Client: How does a binder grip a surface that mixes acidic, basic and greasy side chains across helices and strands? My target is the RNA-binding protein KhpA from Leptospiraceae, possibly one domain of it.

Target: MSRDEMPAELISPQGLISFVCQNLISKPESLKISEIPGSEETVIEIRVDSDDVGKIIGKNGSVARSIRTLVSAMGSRSGVNYVVEIVD

Starting nanobody: QVQLVESGGALVQPGGSLRLSCAASGRTSNINTVRWYRQAPGKEREWVAYIRFSDGLTLYEDSVKGRFTISRDDARNTVYLQMNSLKPEDTAVYYCAAYEPGEFRLKEYWGQGTQVTVSS

A model of the two together, with the target as the first chain:
């Protein structure tokens, strides 16, 4: 893999979420990630097949919290307040 | 369960106005946001407007800012989309969606949609 061929998606919250979720779910073609941009916060919605929701939440919410923590850290660096919602 | 019924879609000439309604029934007390989406033939469904009940925050997709207004009537469990200065590119089926917070997720409820056609 060339250094210059790194997809731009890998450096964004949507890209991070996509790569993580695609490796956890059984129906990756059903994954939809969308944004609702606002002046004080940007909402990122994650939709998956209903059978995959538990996989991206994880036991006791462990996966969902990890995703939110990582995206929040990315937002702190860029000055954007991201709110991640898993939509079922 | 929450049931949503959209109404108010019609045929209207360019430059006209319509008001869409999204009436909610059932166990609605925990709904905290409502959004309008639209889907034109052959296109992906797109977000249009958003309202959060806790603080009244409203957000709009860029192409509708200044023309569309989302609002809420708490007493009637109804959310409205006032659409002014309508253009042919606003032609779509409009859907409302309501969101109920759950543990680590939002539960999403959809209406059946109402057709808006902007044509001369």
């Amino acid at each position: 893999m060339s250094r210059d061929e790194m997809p731009a998606e890998l450096i964004s919250p949507q890209g991070l979420i996509s790569f993580v979720c695609q490796n956890l779910i059984s129906k990756p073609e059903s994954l939809k990630i969308s944004e609702i941009p606002g002046s004080e916060e940007t909402v990122i919605e994650i939709r998956v097949d209903s059978d995959d929701v538990g996989k991206i939440i994880g036991k006791n919410g462990s996966v969902a919290r990890s995703i939110r923590t990582l995206v929040s850290a990315m937002g702190s660096r860029s000055g954007v307040n991201y709110v991640v919602e898993i939509v079922d | 369960q929450v049931q949503l019924v959209e109404s108010g879609g019609a045929l209207v000439q360019p430059g006209g106005s319509l008001r869409l309604s999204c009436a909610a029934s059932g166990r609605t007390s925990n709904i905290n946001t409502v959004r309008w989406y639209r889907q034109a033939p052959g296109k992906e469904r797109e977000w249009v407007a958003y309202i959060r009940f806790s603080d009244g925050l409203t957000l709009y997709e860029d192409s509708v800012k200044g023309r569309f207004t989302i609002s809420r009537d708490d007493a009637r469990n109804t959310v409205y989309l006032q659409m002014n200065s309508l253009k042919p590119e606003d032609t779509a089926v409009y859907y409302c969606a309501a969101y109920e917070p759950g543990e680590f997720r939002l539960k999403e409820y959809w209406g059946q949609g109402t057709q808006v056609t902007v044509s001369s």

Consultant: It has to satisfy neighboring charges of opposite sign while covering the nonpolar patches. None of these binders has been made or assayed; structures and binding outcomes alike are predictions. Numbering runs sequentially along each chain, not by an antibody scheme. Each trial mutates the template, meaning the best binder so far.

Client: Does arginine 35 to asparagine, with phenylalanine 104 to alanine, weaken the interaction?

Consultant: Yes, the predicted interaction weakens greatly. In the template, Arg35 in CDR1 forms a salt bridge with target Glu45, while Phe104 in CDR3 rests against target Ile57, Asn60 and Gly61. The variant has no reliable pose. It gives up a charge and a ring together, so either loss could be responsible.

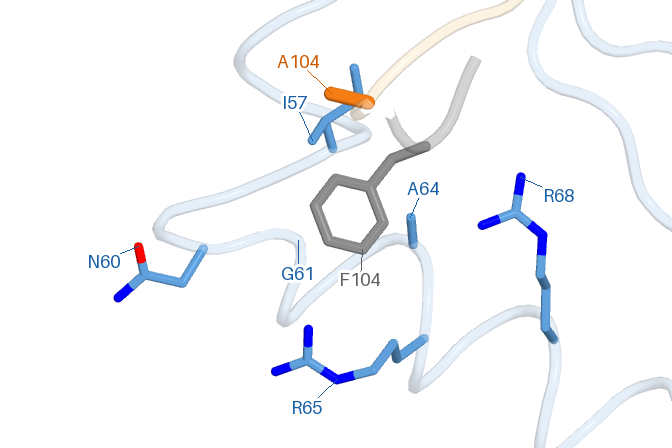
Phenylalanine 104 to alanine, overlaid on the template's pose near target Ile57, Asn60 and Gly61, with the old side chain gray, the new orange and target residues blue. Here and below, any dashes link polar atoms that lie close in one sampled model; the discussion ignores those that don't recur across predictions.

Client: I need a binder at least as good as the template. Does leucine 106 to aspartate clear that bar?

Consultant: No, it is predicted to fall short. Leu106 in CDR3 lies against target Glu85 and pairs its backbone with target Ile86 and Asp88. Aspartate's placement is uncertain, but it plausibly loses packing while bringing a negative charge toward an acid.

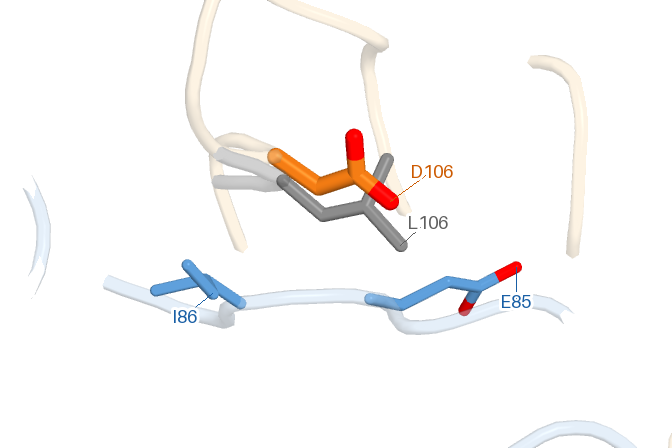
Leucine 106 to aspartate, beside target Glu85 and Ile86.

Client: Does arginine 105 to tyrosine, with leucine 106 to arginine, make a stronger binder?

Consultant: No, a far weaker one in the prediction. Arg105 in CDR3 lies along target Val53, Ile57 and Ile86 and bridges to target Asp88. The pair removes that charge and the neighboring leucine, and without a dependable pose I cannot divide the blame.

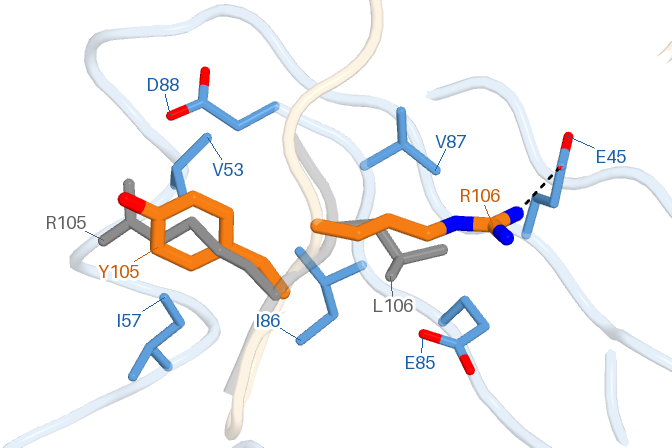
Arginine 105 to tyrosine and leucine 106 to arginine, near target Ile57, Glu85 and Asp88.

Client: Does arginine 35 to lysine, with leucine 106 to glycine, compromise binding?

Consultant: No, modelled binding matches the template, which stays. Lys35 keeps the salt bridge to target Glu45. Gly106 retains the backbone hydrogen bonds but loses the packing on target Glu85, which binder Tyr99 now touches. Keeping the charge and backbone pairing may suffice in this combination.

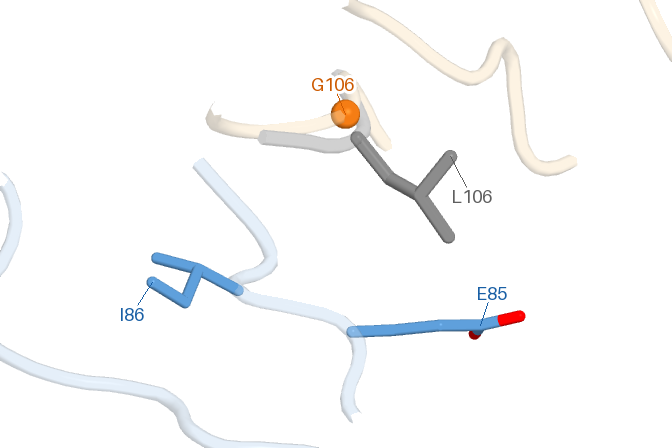
Leucine 106 to glycine, beside target Glu85 and Ile86.

Client: Does the phenylalanine 104 to valine variant bind more tightly?

Consultant: No, computed binding is much weaker, with no trustworthy placement. Valine is hydrophobic but short and branched, so it probably cannot cover target Ile57, Asn60 and Gly61 as the flat ring does.

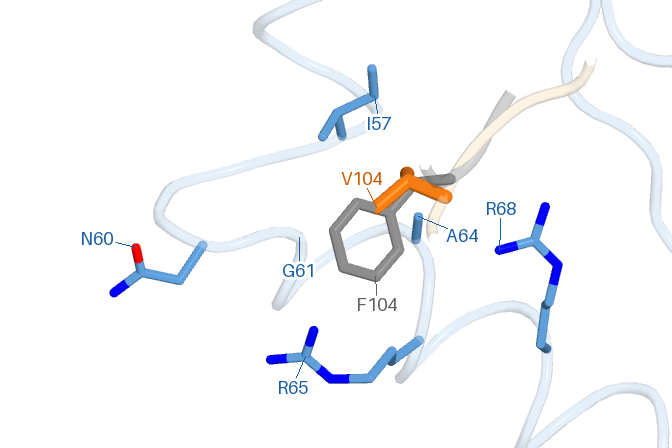
Phenylalanine 104 to valine, near target Ile57, Asn60 and Gly61.

Client: Is leucine 106 to asparagine likely to strengthen binding?

Consultant: No, it is predicted to weaken it, and the pose is unresolved. Asparagine is neutral, so repulsion from target Glu85 cannot explain every loss here. Leucine's packing may matter, although the glycine combination manages without it.

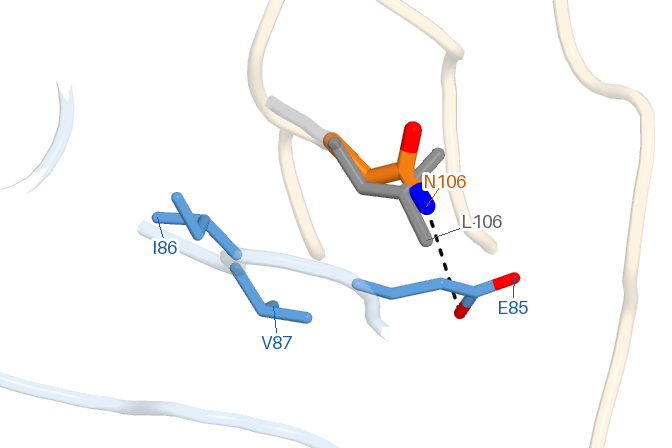
Leucine 106 to asparagine, beside target Glu85, Ile86 and Val87.

Client: Does leucine 106 to alanine weaken the interaction?

Consultant: Yes, the modelled interaction weakens. Alanine has less reach toward target Glu85, but its contacts are uncertain and do not explain why glycine fares better. Glycine's flexibility, or the accompanying Lys35, might compensate.

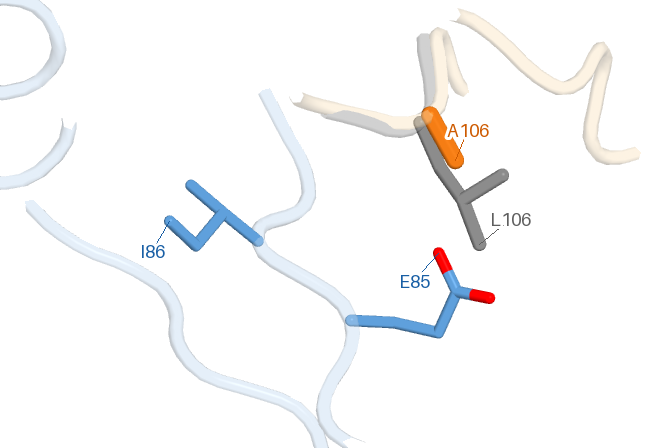
Leucine 106 to alanine, beside target Glu85 and Ile86.

Client: Does arginine 35 to tyrosine, with arginine 52 to histidine, at least equal the template?

Consultant: No, it is expected to fall far short. Arg35 pairs with target Glu45, and Arg52 in CDR2 with target Glu41. No clear pose emerges, but two largely neutral rings would presumably forfeit both salt bridges.

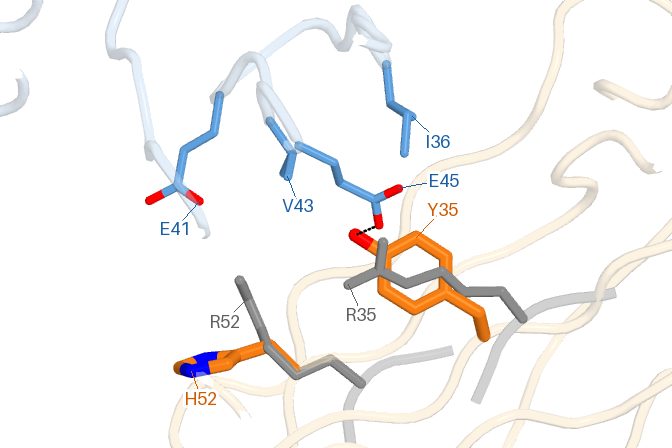
Arginine 35 to tyrosine and arginine 52 to histidine, near target Glu41 and Glu45.

Client: Does leucine 59 to phenylalanine, with glutamate 108 to tyrosine, give a stronger binder?

Consultant: No, it is predicted to be far weaker. Leu59 in CDR2 contacts target Ile36 and Gly38, while Glu108 in CDR3 forms a salt bridge with target Arg47. Added bulk or the missing charge could be at fault, and the variant's position is too uncertain to tell.

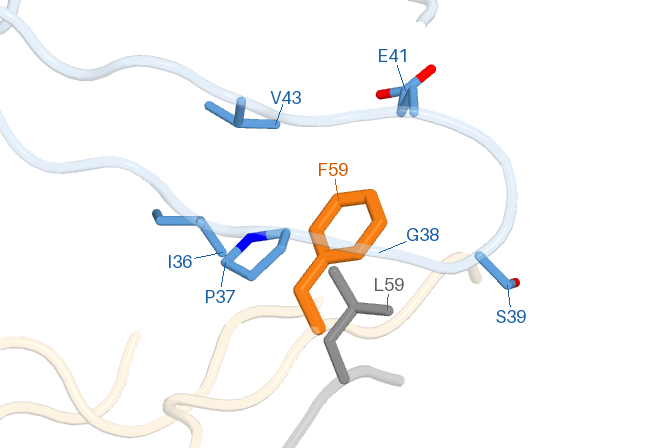
Leucine 59 to phenylalanine, near target Ile36, Gly38 and Val43.

Client: Does tyrosine 50 to tryptophan, with phenylalanine 104 to histidine, compromise binding?

Consultant: No, predicted binding is about level, so the template stays. His104 still covers target Ile57 and Gly61 and keeps the backbone hydrogen bond to target Arg68, suggesting another flat ring can serve. In CDR2, Trp50 only grazes target Ile36, where tyrosine packs, and binder Tyr37 loses its hydrogen bonds to target Glu45 and Arg47.

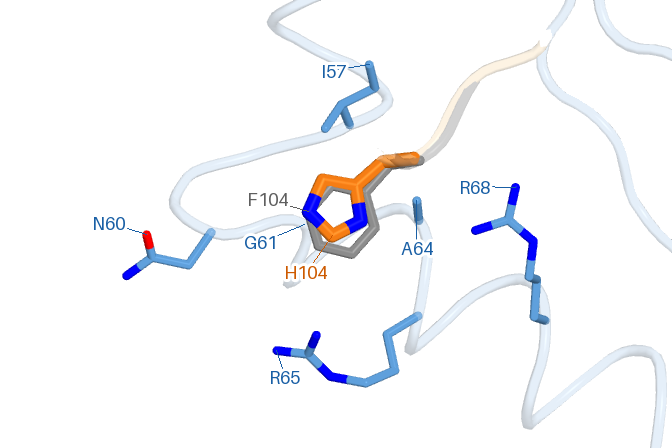
Phenylalanine 104 to histidine, near target Ile57, Gly61 and Arg68.

Client: Does the glutamate 108 to lysine variant bind more tightly?

Consultant: No, modelled binding is far weaker, with no settled pose. Reversing the charge probably turns attraction to target Arg47 into repulsion.

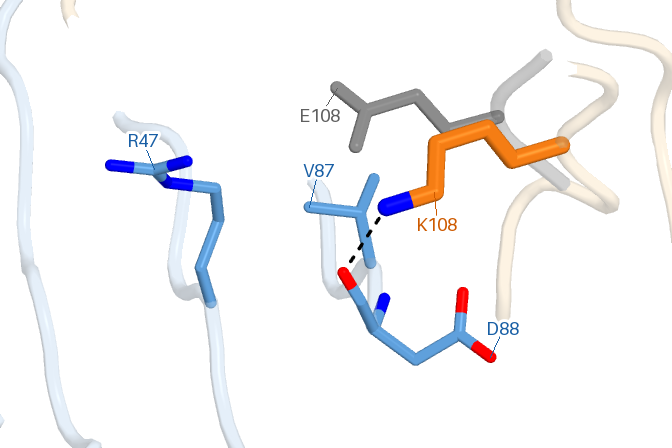
Glutamate 108 to lysine, near target Arg47, Val87 and Asp88.

Client: Is arginine 105 to glycine, with glutamate 108 to valine, likely to strengthen binding?

Consultant: No, a large loss is predicted, and the new contacts are unclear. Glycine has no side chain to lay over target Val53, Ile57 and Ile86, and valine offers target Arg47 no polar partner. Either could hurt.

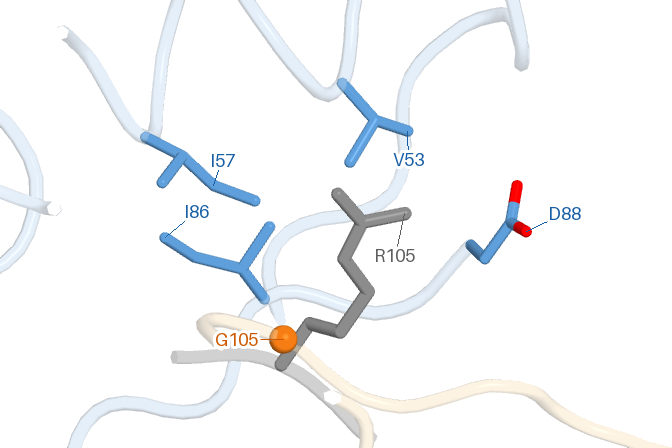
Arginine 105 to glycine, near target Val53, Ile57, Ile86 and Asp88.

Client: Does tyrosine 99 to leucine, with leucine 106 to lysine, weaken the interaction?

Consultant: Yes, the computed interaction weakens. Tyr99 in CDR3 hydrogen-bonds to target Arg47 and leans on target Val87. Leucine cannot make that bond, and any attraction between Lys106 and target Glu85 apparently fails to offset the losses. The pose is unreliable and the two effects are inseparable.

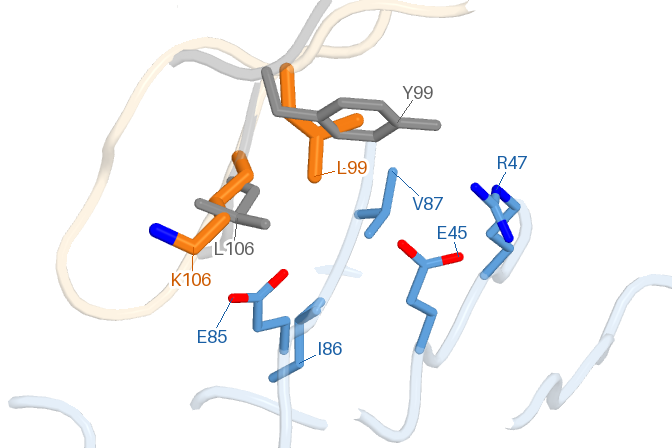
Tyrosine 99 to leucine and leucine 106 to lysine, near target Arg47, Glu85 and Val87.

Client: Does phenylalanine 104 to leucine, with glutamate 108 to lysine, clear the template's bar?

Consultant: No, it is predicted to fall far short, without a credible pose. Lys108 alone already causes a large loss, so this says little about whether leucine can replace the ring against target Ile57.

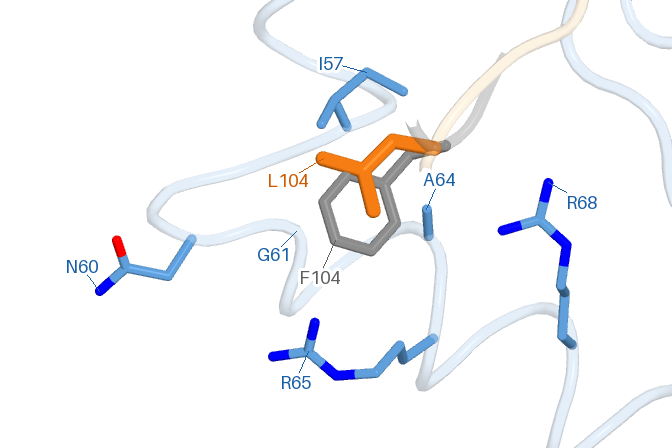
Phenylalanine 104 to leucine, near target Ile57, Asn60 and Gly61.

Client: Does asparagine 32 to tyrosine, with glutamate 108 to threonine, make a stronger binder?

Consultant: Yes, far stronger in the prediction, and it becomes the template. Thr108 replaces the salt bridge to target Arg47 with a hydrogen bond and packing. Tyr32 in CDR1 brushes target Glu85, whereas asparagine has no steady contact. Binder Glu44 gains a salt bridge to target Lys32, and binder Tyr99 a hydrogen bond to target Glu45. A small neutral hydroxyl group may suit these mixed charges, but neither mutation earns the credit alone.

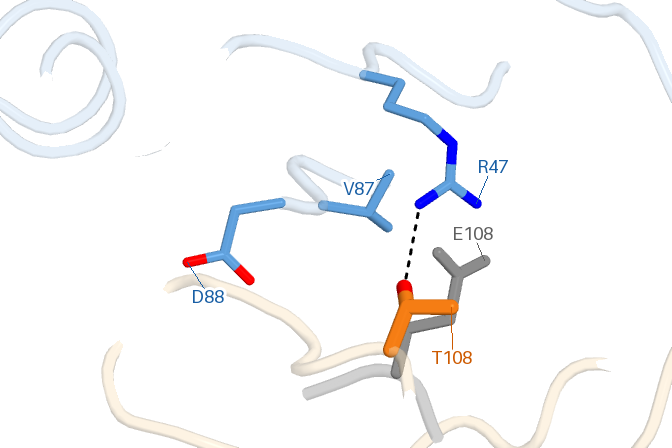
Glutamate 108 to threonine, near target Arg47, Val87 and Asp88.

Client: Does arginine 105 to tyrosine compromise binding relative to this template?

Consultant: No, it is predicted to match it, and is not carried forward. The ring covers target Val53, Ile57 and Ile86 as arginine does. The salt bridge to target Asp88 passes to binder Lys107, which may balance the exchange.

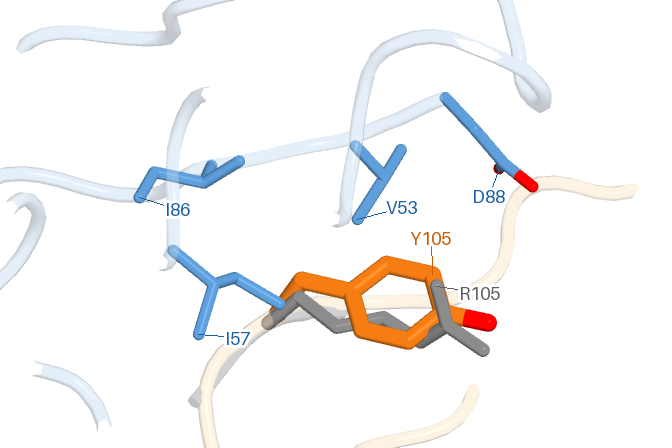
Arginine 105 to tyrosine, near target Val53, Ile57, Ile86 and Asp88.

Client: Does the tyrosine 99 to asparagine variant bind more tightly?

Consultant: Yes, modelled binding is tighter, making this the template. Asn99 gives up hydrogen bonds to target Glu45 and Arg47 and only skims target Arg47 and Val87. Meanwhile, the binder's framework Tyr37 packs against that glutamate and regains its bond to that arginine. The smaller residue may let its neighbors settle, since its own contacts do not explain the gain.

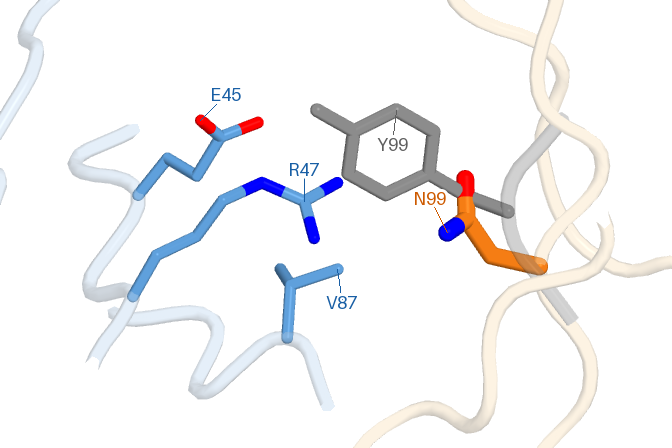
Tyrosine 99 to asparagine, near target Glu45, Arg47 and Val87.

Client: Is arginine 35 to asparagine likely to strengthen binding?

Consultant: No, it is expected to weaken it greatly, leaving no convincing pose. In this template, Arg35 bridges both Glu45 and Glu85 of the target. Asparagine presumably lacks the reach and charge, both of which the earlier lysine preserves.

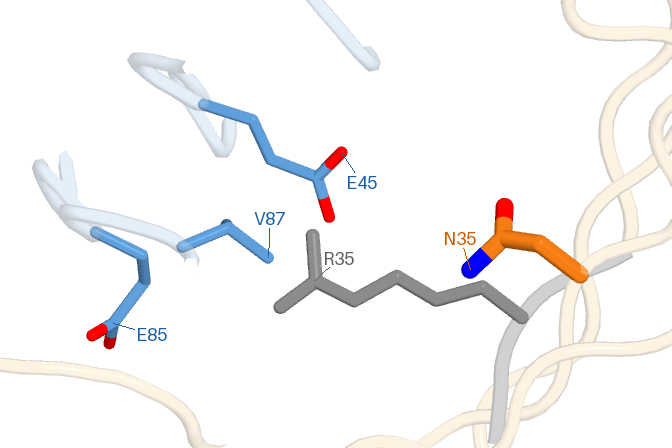
Arginine 35 to asparagine, near target Glu45, Glu85 and Val87.

Client: Does glutamate 103 to tryptophan, with arginine 105 to tyrosine, weaken the interaction?

Consultant: No, the predicted interaction tightens, and both mutations are kept. Glu103 in CDR3 hardly reaches target Ile57, whereas tryptophan lies against it and target Asn60. Tyr105 gives up the salt bridge but packs against target Val53, Ile57, Ile86 and Asp88. Broader nonpolar coverage probably helps. Tyrosine's earlier neutral result points toward tryptophan, but comes from a different template.

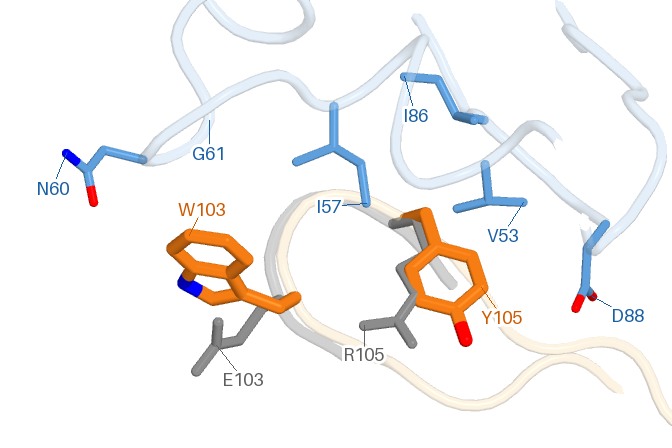
Glutamate 103 to tryptophan and arginine 105 to tyrosine, near target Val53, Ile57 and Asn60.

Client: Which design ranks best overall?

Consultant: That variant, predicted to bind far better than the start. It carries Tyr32, Asn99, Trp103, Tyr105 and Thr108.

Its sequence: QVQLVESGGALVQPGGSLRLSCAASGRTSNIYTVRWYRQAPGKEREWVAYIRFSDGLTLYEDSVKGRFTISRDDARNTVYLQMNSLKPEDTAVYYCAANEPGWFYLKTYWGQGTQVTVSS

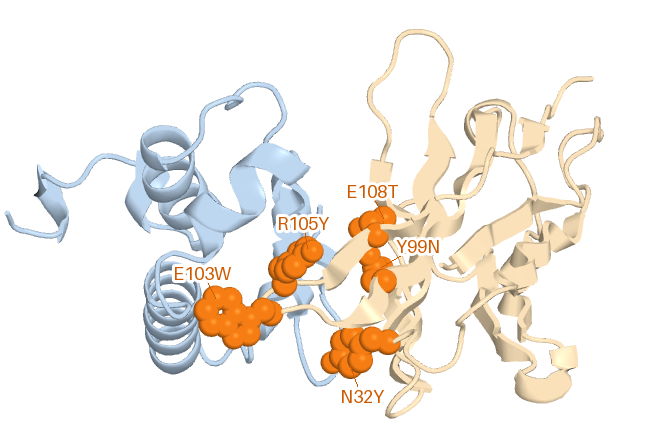
The whole final complex, with the target pale blue, the binder pale orange and side chains that differ from the start as orange spheres.

Client: What does this target want from a binder?

Consultant: The predictions favor flat rings at binder positions 103 to 105, gathered around target Ile57, though arginine also serves at 105. They favor leucine at 106, its backbone paired with target Ile86 and Asp88, and a long positive side chain at 35 facing target Glu45 and Glu85. Small polar residues suit binder positions 99 and 108, the latter judged only alongside Tyr32. In the best model, binder Tyr37, Trp47 and Leu59 cover the target's strands, while binder Glu44 and Arg52 pair with target Lys32 and Glu41.

They disfavor removing the charge at binder position 35, putting a small aliphatic residue at 104, swapping Leu106 for alanine, asparagine or aspartate, and placing lysine at 108, beside target Arg47.